# A nanobody against a bacterial DksA/TraR-type zinc finger protein

A tryptophan in a short loop, next to a proline and an isoleucine, is the landmark of this site on a bacterial DksA/TraR C4-type zinc finger domain protein. The helices around it mix leucines with charged side chains. Every structure here is computed, and every statement about binding is inferred from those models, with nothing measured.

Target sequence: MKSINKKRERLAQECRDRLLALKSELINRVREQKKAFSTRPQLTGDEADQTFSIIEEQNLLISQERTQKLLLEIDGALERIVRGTFGICEETEEFIEADRLRLIPWTRLSIEGAEIRDARKKFYAK

Starting nanobody: QVQLVESGGGLVQAGGSLRLSCAASGSISNAEAIGWYRQAPGKQRELVAAIYYVGYILYADSVKGRFTLSRDNAKNTVYLQMNSLKPEDTAVYYCNVWIGGEYWGQGTQVTVSS

The predicted pose of the binder on its target:
């Protein structure tokens, strides 16, 4: 029991470091996307060039929204580490798989919990 | 809502190769994470490989160097190239996408005979 708690504490520290690194990379990505968008050649002339530019802008906005959502998930996971609730599945109340946390450290759900939520979403989809 | 359909599973001899495909019903170009999980008989489903939004790819230790995850955003498809297959890779392989929530496919069977 004591060695299991120590392993969970070490896992939480590993995940904290990864979450901070991911957060830094996401912030840098947003900065680089804005720089690339603002320095892209301004297209004039035919309608196809104008349509391409509109599509690029829409893709940037979608990408930024996804990044903001992931940043919120990362901050939530960091808060759970501070509170001592990190790595506990919100659906099943059991520990989240260690390998899953190493790869998706922002997750609130074990694989089983994610399956339950997915089934619930499909059942109640409107 | 995103629908995911896996294909490419089958029976293969140890040391062989398979390429799994996961076709999505909509755009996955901005998914927060895309990956593959597997579930062997009598075991819980485990993560195999994932691509994060920033392009970072992680592999489970058991598959590093043998499996390669890739994607084709134009076809809304993600691939798992599986080389040097071992009997312990036998499992149902599931596509998983994190895009405003987590979505699963129905799975494709991979069987590796000795």
């Amino acid at each position: 029991m004591k060695s299991i708690n120590k392993k969970r504490e070490r896992l939480a520290q590993e995940c904290r470091d990864r979450l901070l690194a991911l957060k830094s990379e996401l912030i840098n990505r947003v900065r680089e996307q804005k720089k690339a968008f603002s320095t892209r050649p301004q297209l004039t002339g035919d309608e196809a060039d104008q349509t391409f530019s509109i599509i690029e802008e829409q893709n940037l906005l979608i990408s930024q929204e996804r990044t903001q959502k992931l940043l919120l998930e990362i901050d939530g996971a960091l808060e759970r580490i501070v509170r001592g609730t990190f790595g506990i599945c919100e659906e099943t109340e059991e520990f989240i798989e260690a390998d899953r946390l190493r790869l998706i450290p922002w997750t609130r759900l074990s694989i089983e919990g994610a399956e339950i939520r997915d089934a619930r979403k499909k059942f109640y989809a409107k | 809502q995103v629908q995911l359909v896996e294909s490419g599973g089958g029976l293969v001899q140890a040391g062989g190769s398979l390429r799994l495909s996961c076709a999505a019903s909509g755009s996955i170009s901005n998914a927060e994470a895309i990956g593959w999980y597997r579930q062997a008989p009598g075991k819980q489903r485990e993560l195999v490989a994932a691509i994060y939004y920033v392009g970072y790819i992680l592999y489970a230790d058991s598959v590093k160097g043998r499996f390669t995850l890739s994607r084709d955003n134009a076809k809304n498809t993600v691939y798992l190239q599986m080389n040097s297959l071992k009997p312990e890779d036998t499992a149902v392989y599931y596509c998983n996408v994190w895009i405003g929530g987590e979505y699963w496919g129905q799975g494709t069977q991979v069987t590796v005979s000795s």

Numbering runs sequentially along each chain and follows no antibody scheme. In the starting model, the binder's A33, Y52 and W98 lie against that tryptophan, target W106, while its L47, Y52 and L58 cover target L103. Binder E102 forms a salt bridge with target R100, and binder R45 with target E115. Each round modifies the best design so far, called the reference, and is judged against it.

## 1. G101F

G101F, in CDR3, is predicted to be neutral and is not kept. The glycine only grazes target K121, and the phenylalanine only grazes target K69, so the ring finds little to bury itself against.

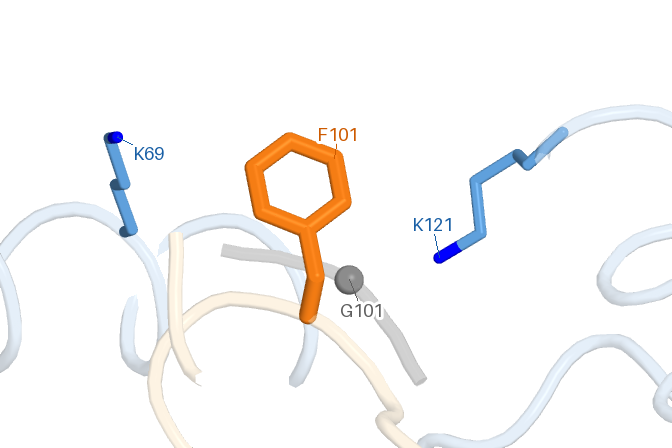
G101F near target K69 and K121, with the old side chain in gray, the new one in orange and target residues in blue. Throughout, dashed lines are the polar contacts of just the one model drawn; only those that persist from model to model count as bonds in the text.

## 2. Y59F

Removing a CDR2 hydroxyl with Y59F leaves predicted stability about the same, and the reference stands. The tyrosine has no lasting contact with the target. The variant cannot be placed with confidence, so its contacts offer no explanation.

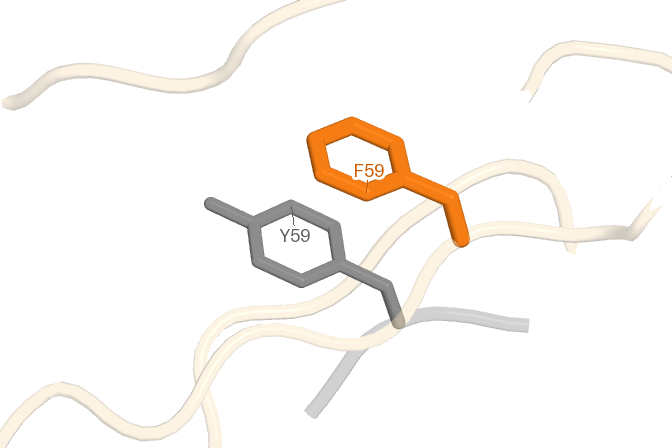
Y59F, with no target residue close enough to draw.

## 3. A33W/Y52D

A33W/Y52D, spanning CDR1 and CDR2, is predicted to destabilize the complex and is dropped. Both original residues touch target W106, and Y52 also hydrogen-bonds to the backbone of target L103 and I104. No reliable pose emerges. Crowding by the tryptophan or loss of the tyrosine could be responsible.

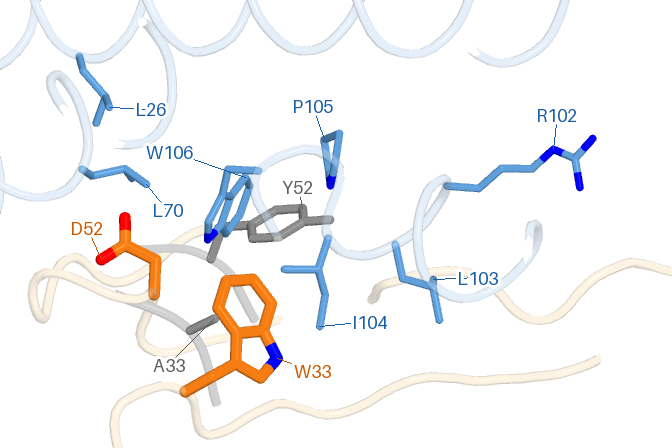
A33W/Y52D with target L103, I104, P105 and W106.

## 4. N30H

The CDR1 replacement N30H is neutral in the prediction and is set aside. Asparagine rests on target R66, whereas histidine just brushes target S63 and R66. The looser contact appears to cost little.

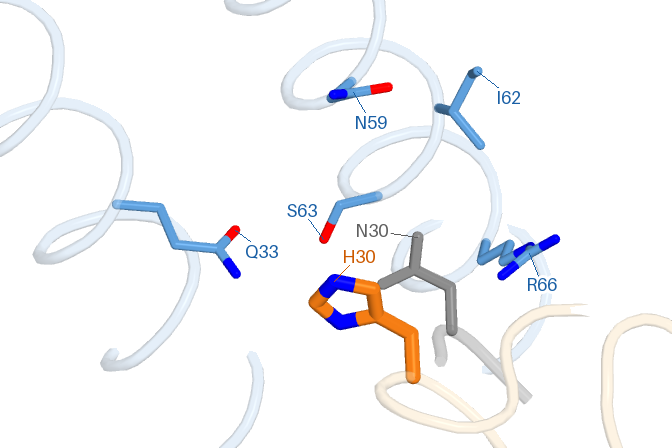
N30H beside target I62, S63 and R66.

## 5. Y53W/E102N

Y53W in CDR2 and E102N in CDR3 are together predicted to be deleterious, so neither is retained. In the reference, binder Y53 lies on target L26 and hydrogen-bonds to S63 and T67, while binder E102 pairs with target R100. The replacements remove both the hydroxyl and the charge. With the pose uncertain, this round cannot separate their effects.

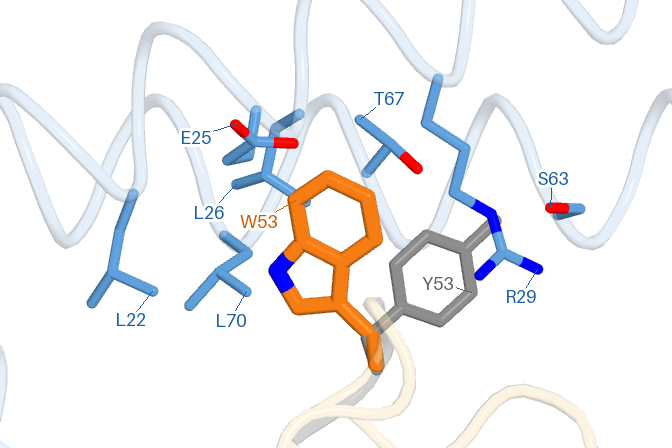
Y53W laid onto the earlier design's pose, near target L26, S63 and T67.

## 6. G100Y/E102Q

The CDR3 pair G100Y/E102Q is expected to destabilize the complex and is discarded. Binder G100 has no steady partner, and the variant has no dependable pose. Glutamine keeps roughly the shape of glutamate but cannot form its salt bridge with target R100, which may account for the decline.

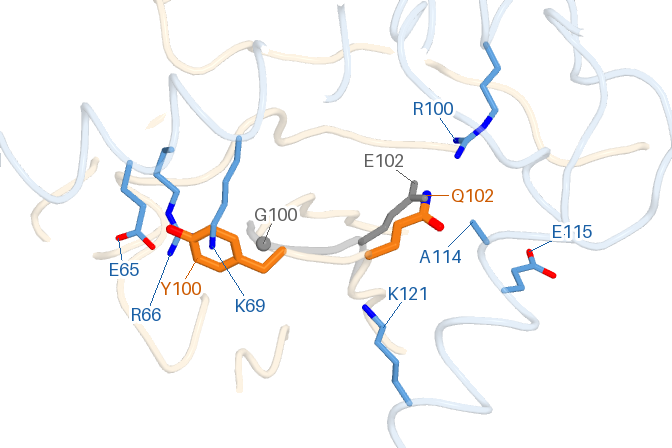
G100Y/E102Q laid onto the earlier design's pose, with target R66, K69 and R100.

## 7. G100Y

Alone, G100Y is predicted to be neutral, and the reference is unchanged. The new ring lies on target R66, while binder Y53 loses hydrogen bonds to target S63 and T67. Since the tyrosine is tolerated, E102Q is the likely liability in round 6.

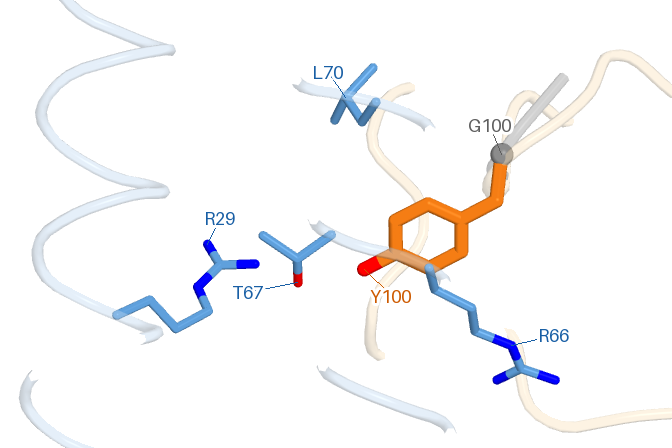
G100Y with target R29, R66, T67 and L70, the old binder laid onto the new pose.

## 8. E102Y

E102Y is predicted to be deleterious and is not adopted. The variant's placement is uncertain, but this single replacement shows that the position matters. An uncharged ring cannot supply the carboxylate that pairs with target R100.

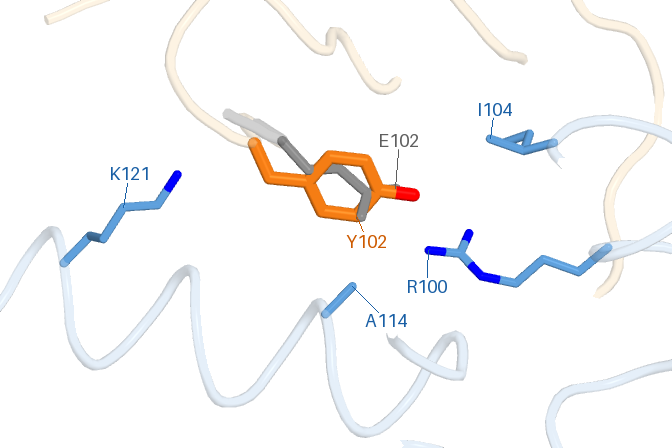
E102Y laid onto the earlier design's pose, near target R100, I104 and K121.

## 9. Y103G

Trimming CDR3 with Y103G has no clear effect on predicted stability, so the reference stays. The tyrosine only skims target D118 and K121, and glycine makes no persistent contact. This ring seems peripheral to the interface.

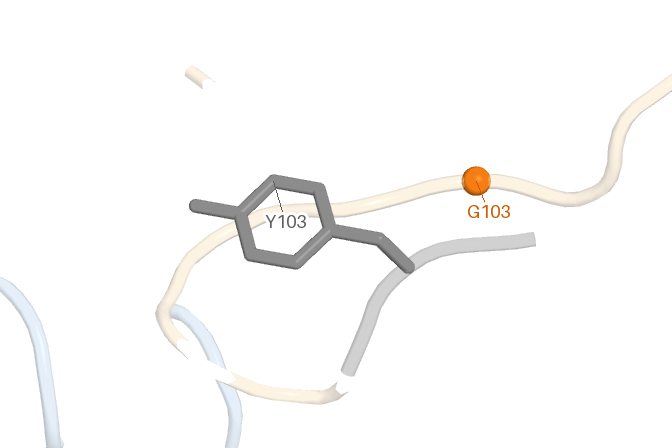
Y103G, the old binder laid onto the new pose, with no target residue close enough to draw.

## 10. L58K/E102R

L58K in CDR2 with E102R in CDR3 is predicted to destabilize the complex and is rejected. Lysine replaces a hydrophobic partner of target L103, and arginine puts a positive charge where the binder faces target R100. Either could be costly, and the models settle on no trustworthy pose.

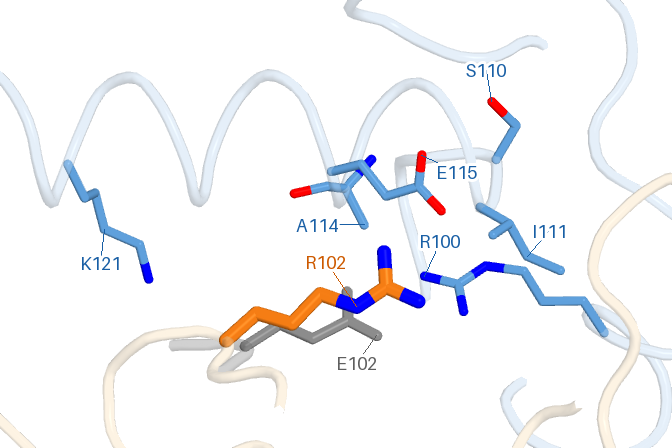
E102R laid onto the earlier design's pose, with target R100, E115 and K121.

## 11. G100W

The prediction for G100W is neutral, and the glycine stays. Tryptophan spreads across target E65, R66 and K69, but binder Y52 and Y53 give up hydrogen bonds. As with tyrosine here, added surface brings no net gain.

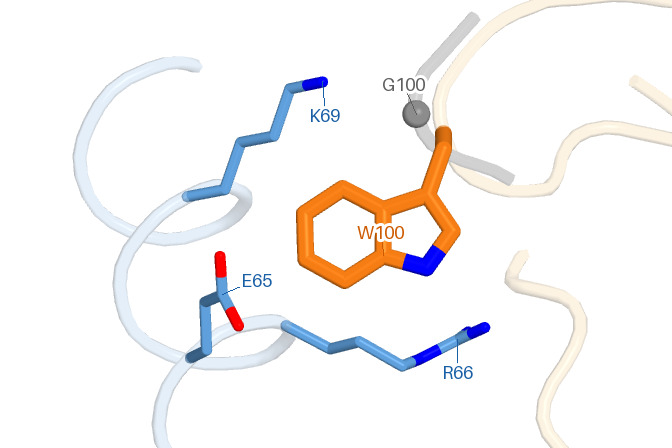
G100W against target E65, R66 and K69.

## 12. G100R

G100R is predicted to be deleterious and is left behind. No convincing pose is found. Because large aromatics are tolerated here, repulsion from target R66 and K69 is a more plausible cause than size.

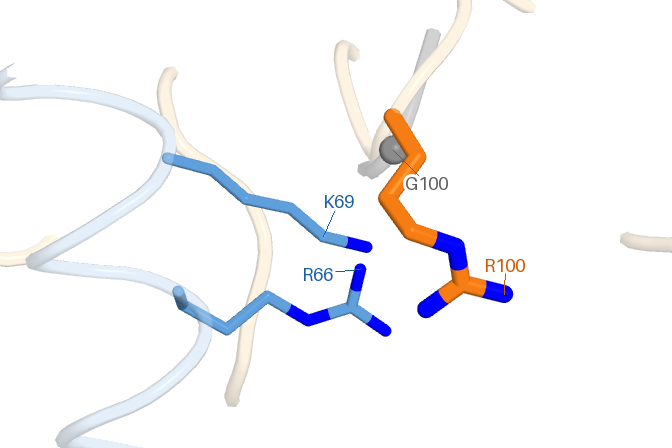
G100R laid onto the earlier design's pose, near target R66 and K69.

## 13. Y53W/G100S

Y53W/G100S is predicted to stabilize the complex and becomes the reference. Binder W53 trades the tyrosine's hydrogen bonds for broad contact with target L22, E25, L26 and R29, while binder S100 only brushes target R66. The larger ring on the helix leucines is the likelier source of the gain, though neither replacement is tested alone. The result also casts suspicion on E102N in round 5.

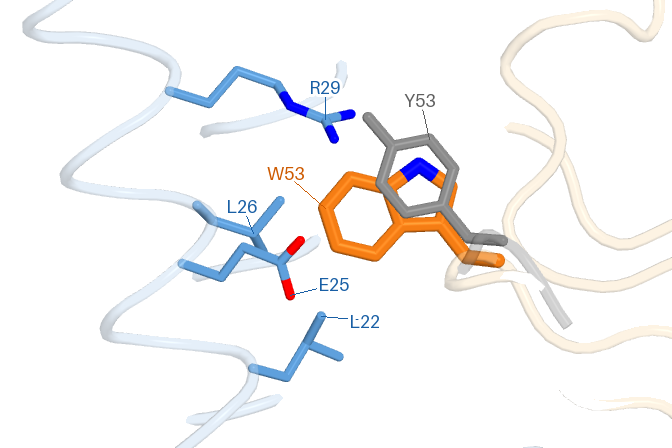
Y53W with target L22, E25, L26 and R29, the old binder laid onto the new pose.

## 14. E32Y

In CDR1, E32Y is predicted to be beneficial and is carried forward. The glutamate lies against target L70 and W106, nonpolar surroundings for a charge. Tyrosine keeps those contacts, reaches target L26 and hydrogen-bonds to T67, while binder W98 picks up target L70 and E73. An aromatic ring probably suits this hydrophobic patch better.

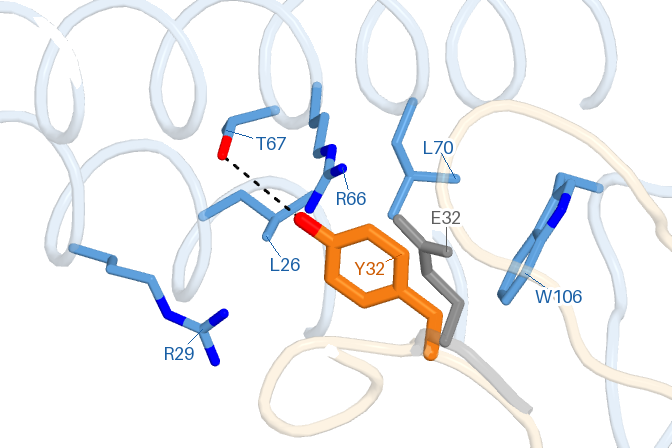
E32Y among target L26, T67, L70 and W106.

## 15. Y52E

The CDR2 replacement Y52E is predicted to stabilize the complex greatly and joins the reference. Tyrosine rests on target L103 and W106, whereas glutamate forms a salt bridge with target R18. Binder W53 also gains target R18 and P105 and leaves E25, so the benefit may combine charge pairing with a reseated tryptophan. The acid tried here in round 3 was shorter, came with A33W and lacked the later replacements, so the two results need not conflict.

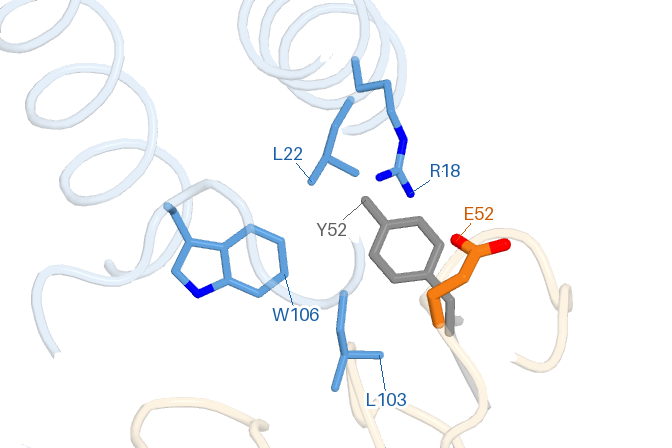
Y52E with target R18, L22, L103 and W106.

## 16. A50F/E102M

A50F in CDR2 with E102M in CDR3 is predicted to be strongly deleterious, and the reference holds. Phenylalanine may be too large where alanine meets target L103, and methionine cannot keep the salt bridge to target R100. The pose is unresolved, and the blame cannot be divided.

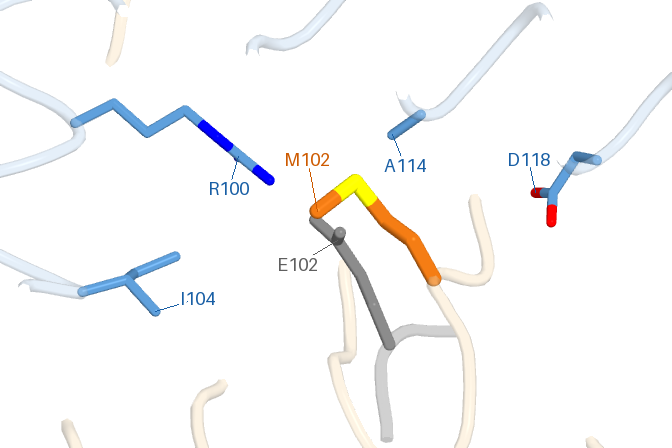
E102M near target R100, I104, A114 and D118.

## 17. W98Q/I99D

Predicted stability falls sharply with the CDR3 pair W98Q/I99D, which is not kept. Binder W98 spans target L70, E73, I104 and W106, but glutamine retains only I104. Aspartate loses the isoleucine's contact with target R66 and forms no lasting salt bridge in exchange. Binder W53 also slips off target R18 and P105. Lost nonpolar packing at either position could underlie the decline.

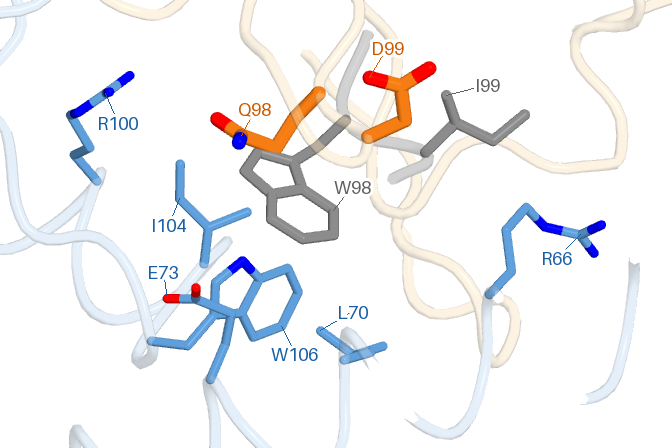
W98Q/I99D with target R66, L70, E73, I104 and W106.

## 18. Y32R

Y32R, in CDR1, is predicted to destabilize the complex, so the tyrosine remains. Arginine still touches target L70 and W106, but it loses L26 and brings its charge close to target R29. Tyrosine outperforms both charged residues seen here, which suggests that the patch prefers an uncharged ring.

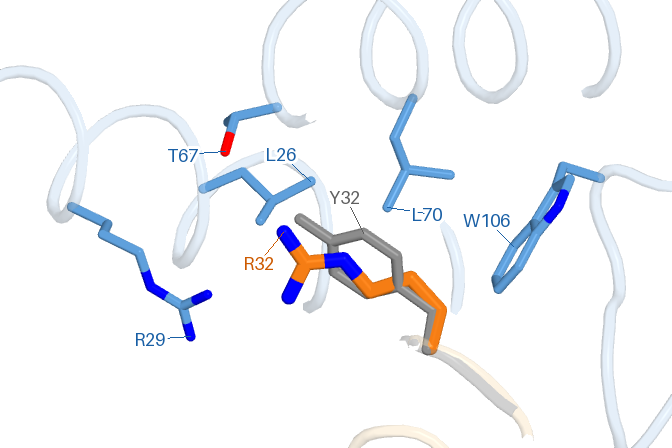
Y32R beside target L26, R29, L70 and W106.

## 19. I51V/W98L

I51V in CDR2 with W98L in CDR3 is predicted to be deleterious and is not taken up. Isoleucine and valine alike only graze target L103. Leucine holds target I104 and W106 but lets go of L70 and E73, and binder W53 again leaves target R18 and P105. The smaller side chain at binder position 98 is the more probable cause, although it is not tested alone.

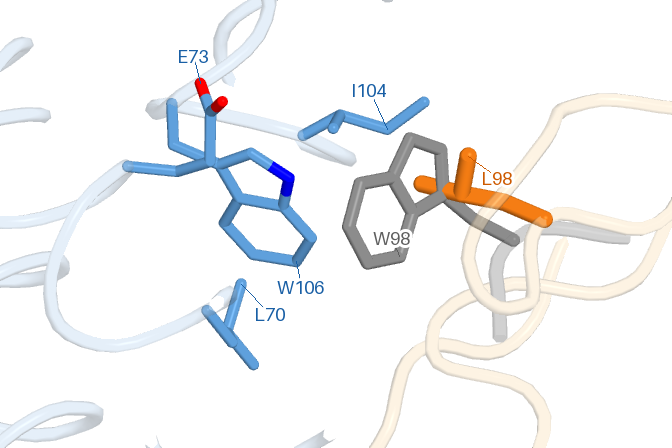
W98L with target L70, E73, I104 and W106.

## The resulting design

The best design carries E32Y/Y52E/Y53W/G100S. It is predicted to form a far more stable complex than the starting nanobody, and its interface is modelled with confidence.

Final nanobody: QVQLVESGGGLVQAGGSLRLSCAASGSISNAYAIGWYRQAPGKQRELVAAIEWVGYILYADSVKGRFTLSRDNAKNTVYLQMNSLKPEDTAVYYCNVWISGEYWGQGTQVTVSS

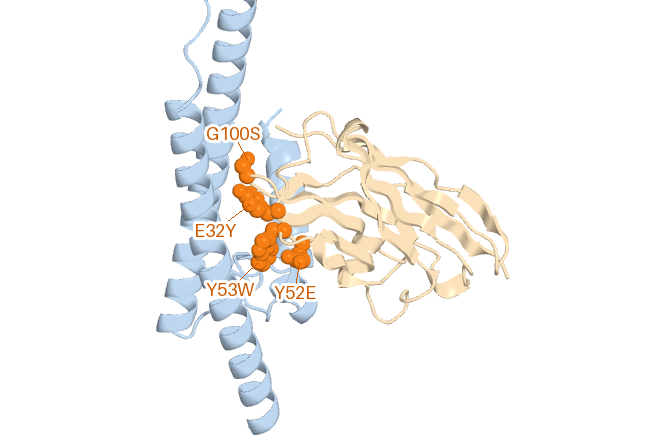
The whole final complex, with the target in pale blue, the binder in pale orange and side chains that differ from the start as orange spheres.

## What this target wants

The predictions favor aromatic side chains around target W106. Binder Y32 links it to target L26 and L70, W53 to target L22 and P105, and W98 to target L70 and I104. Beside them, binder A33, L47, A50 and L58 give target L103 an aliphatic cover, and I99 rests on target R66.

They also favor glutamates facing the target's arginines: binder E52 for target R18 and binder E102 for target R100. Every variant lacking E102 is predicted to be less stable. The framework contacts, binder Y37 with target R100, R45 with target E115 and W104 with target A114 and D118, are present in both the starting and final models but are untested.

The models argue against arginine at binder positions 32 and 100, where the target is already positive. Shrinking W98 and enlarging A33 or A50 also look risky, though that evidence comes only from paired replacements. Aromatics at binder positions 100 and 101 bring no predicted gain.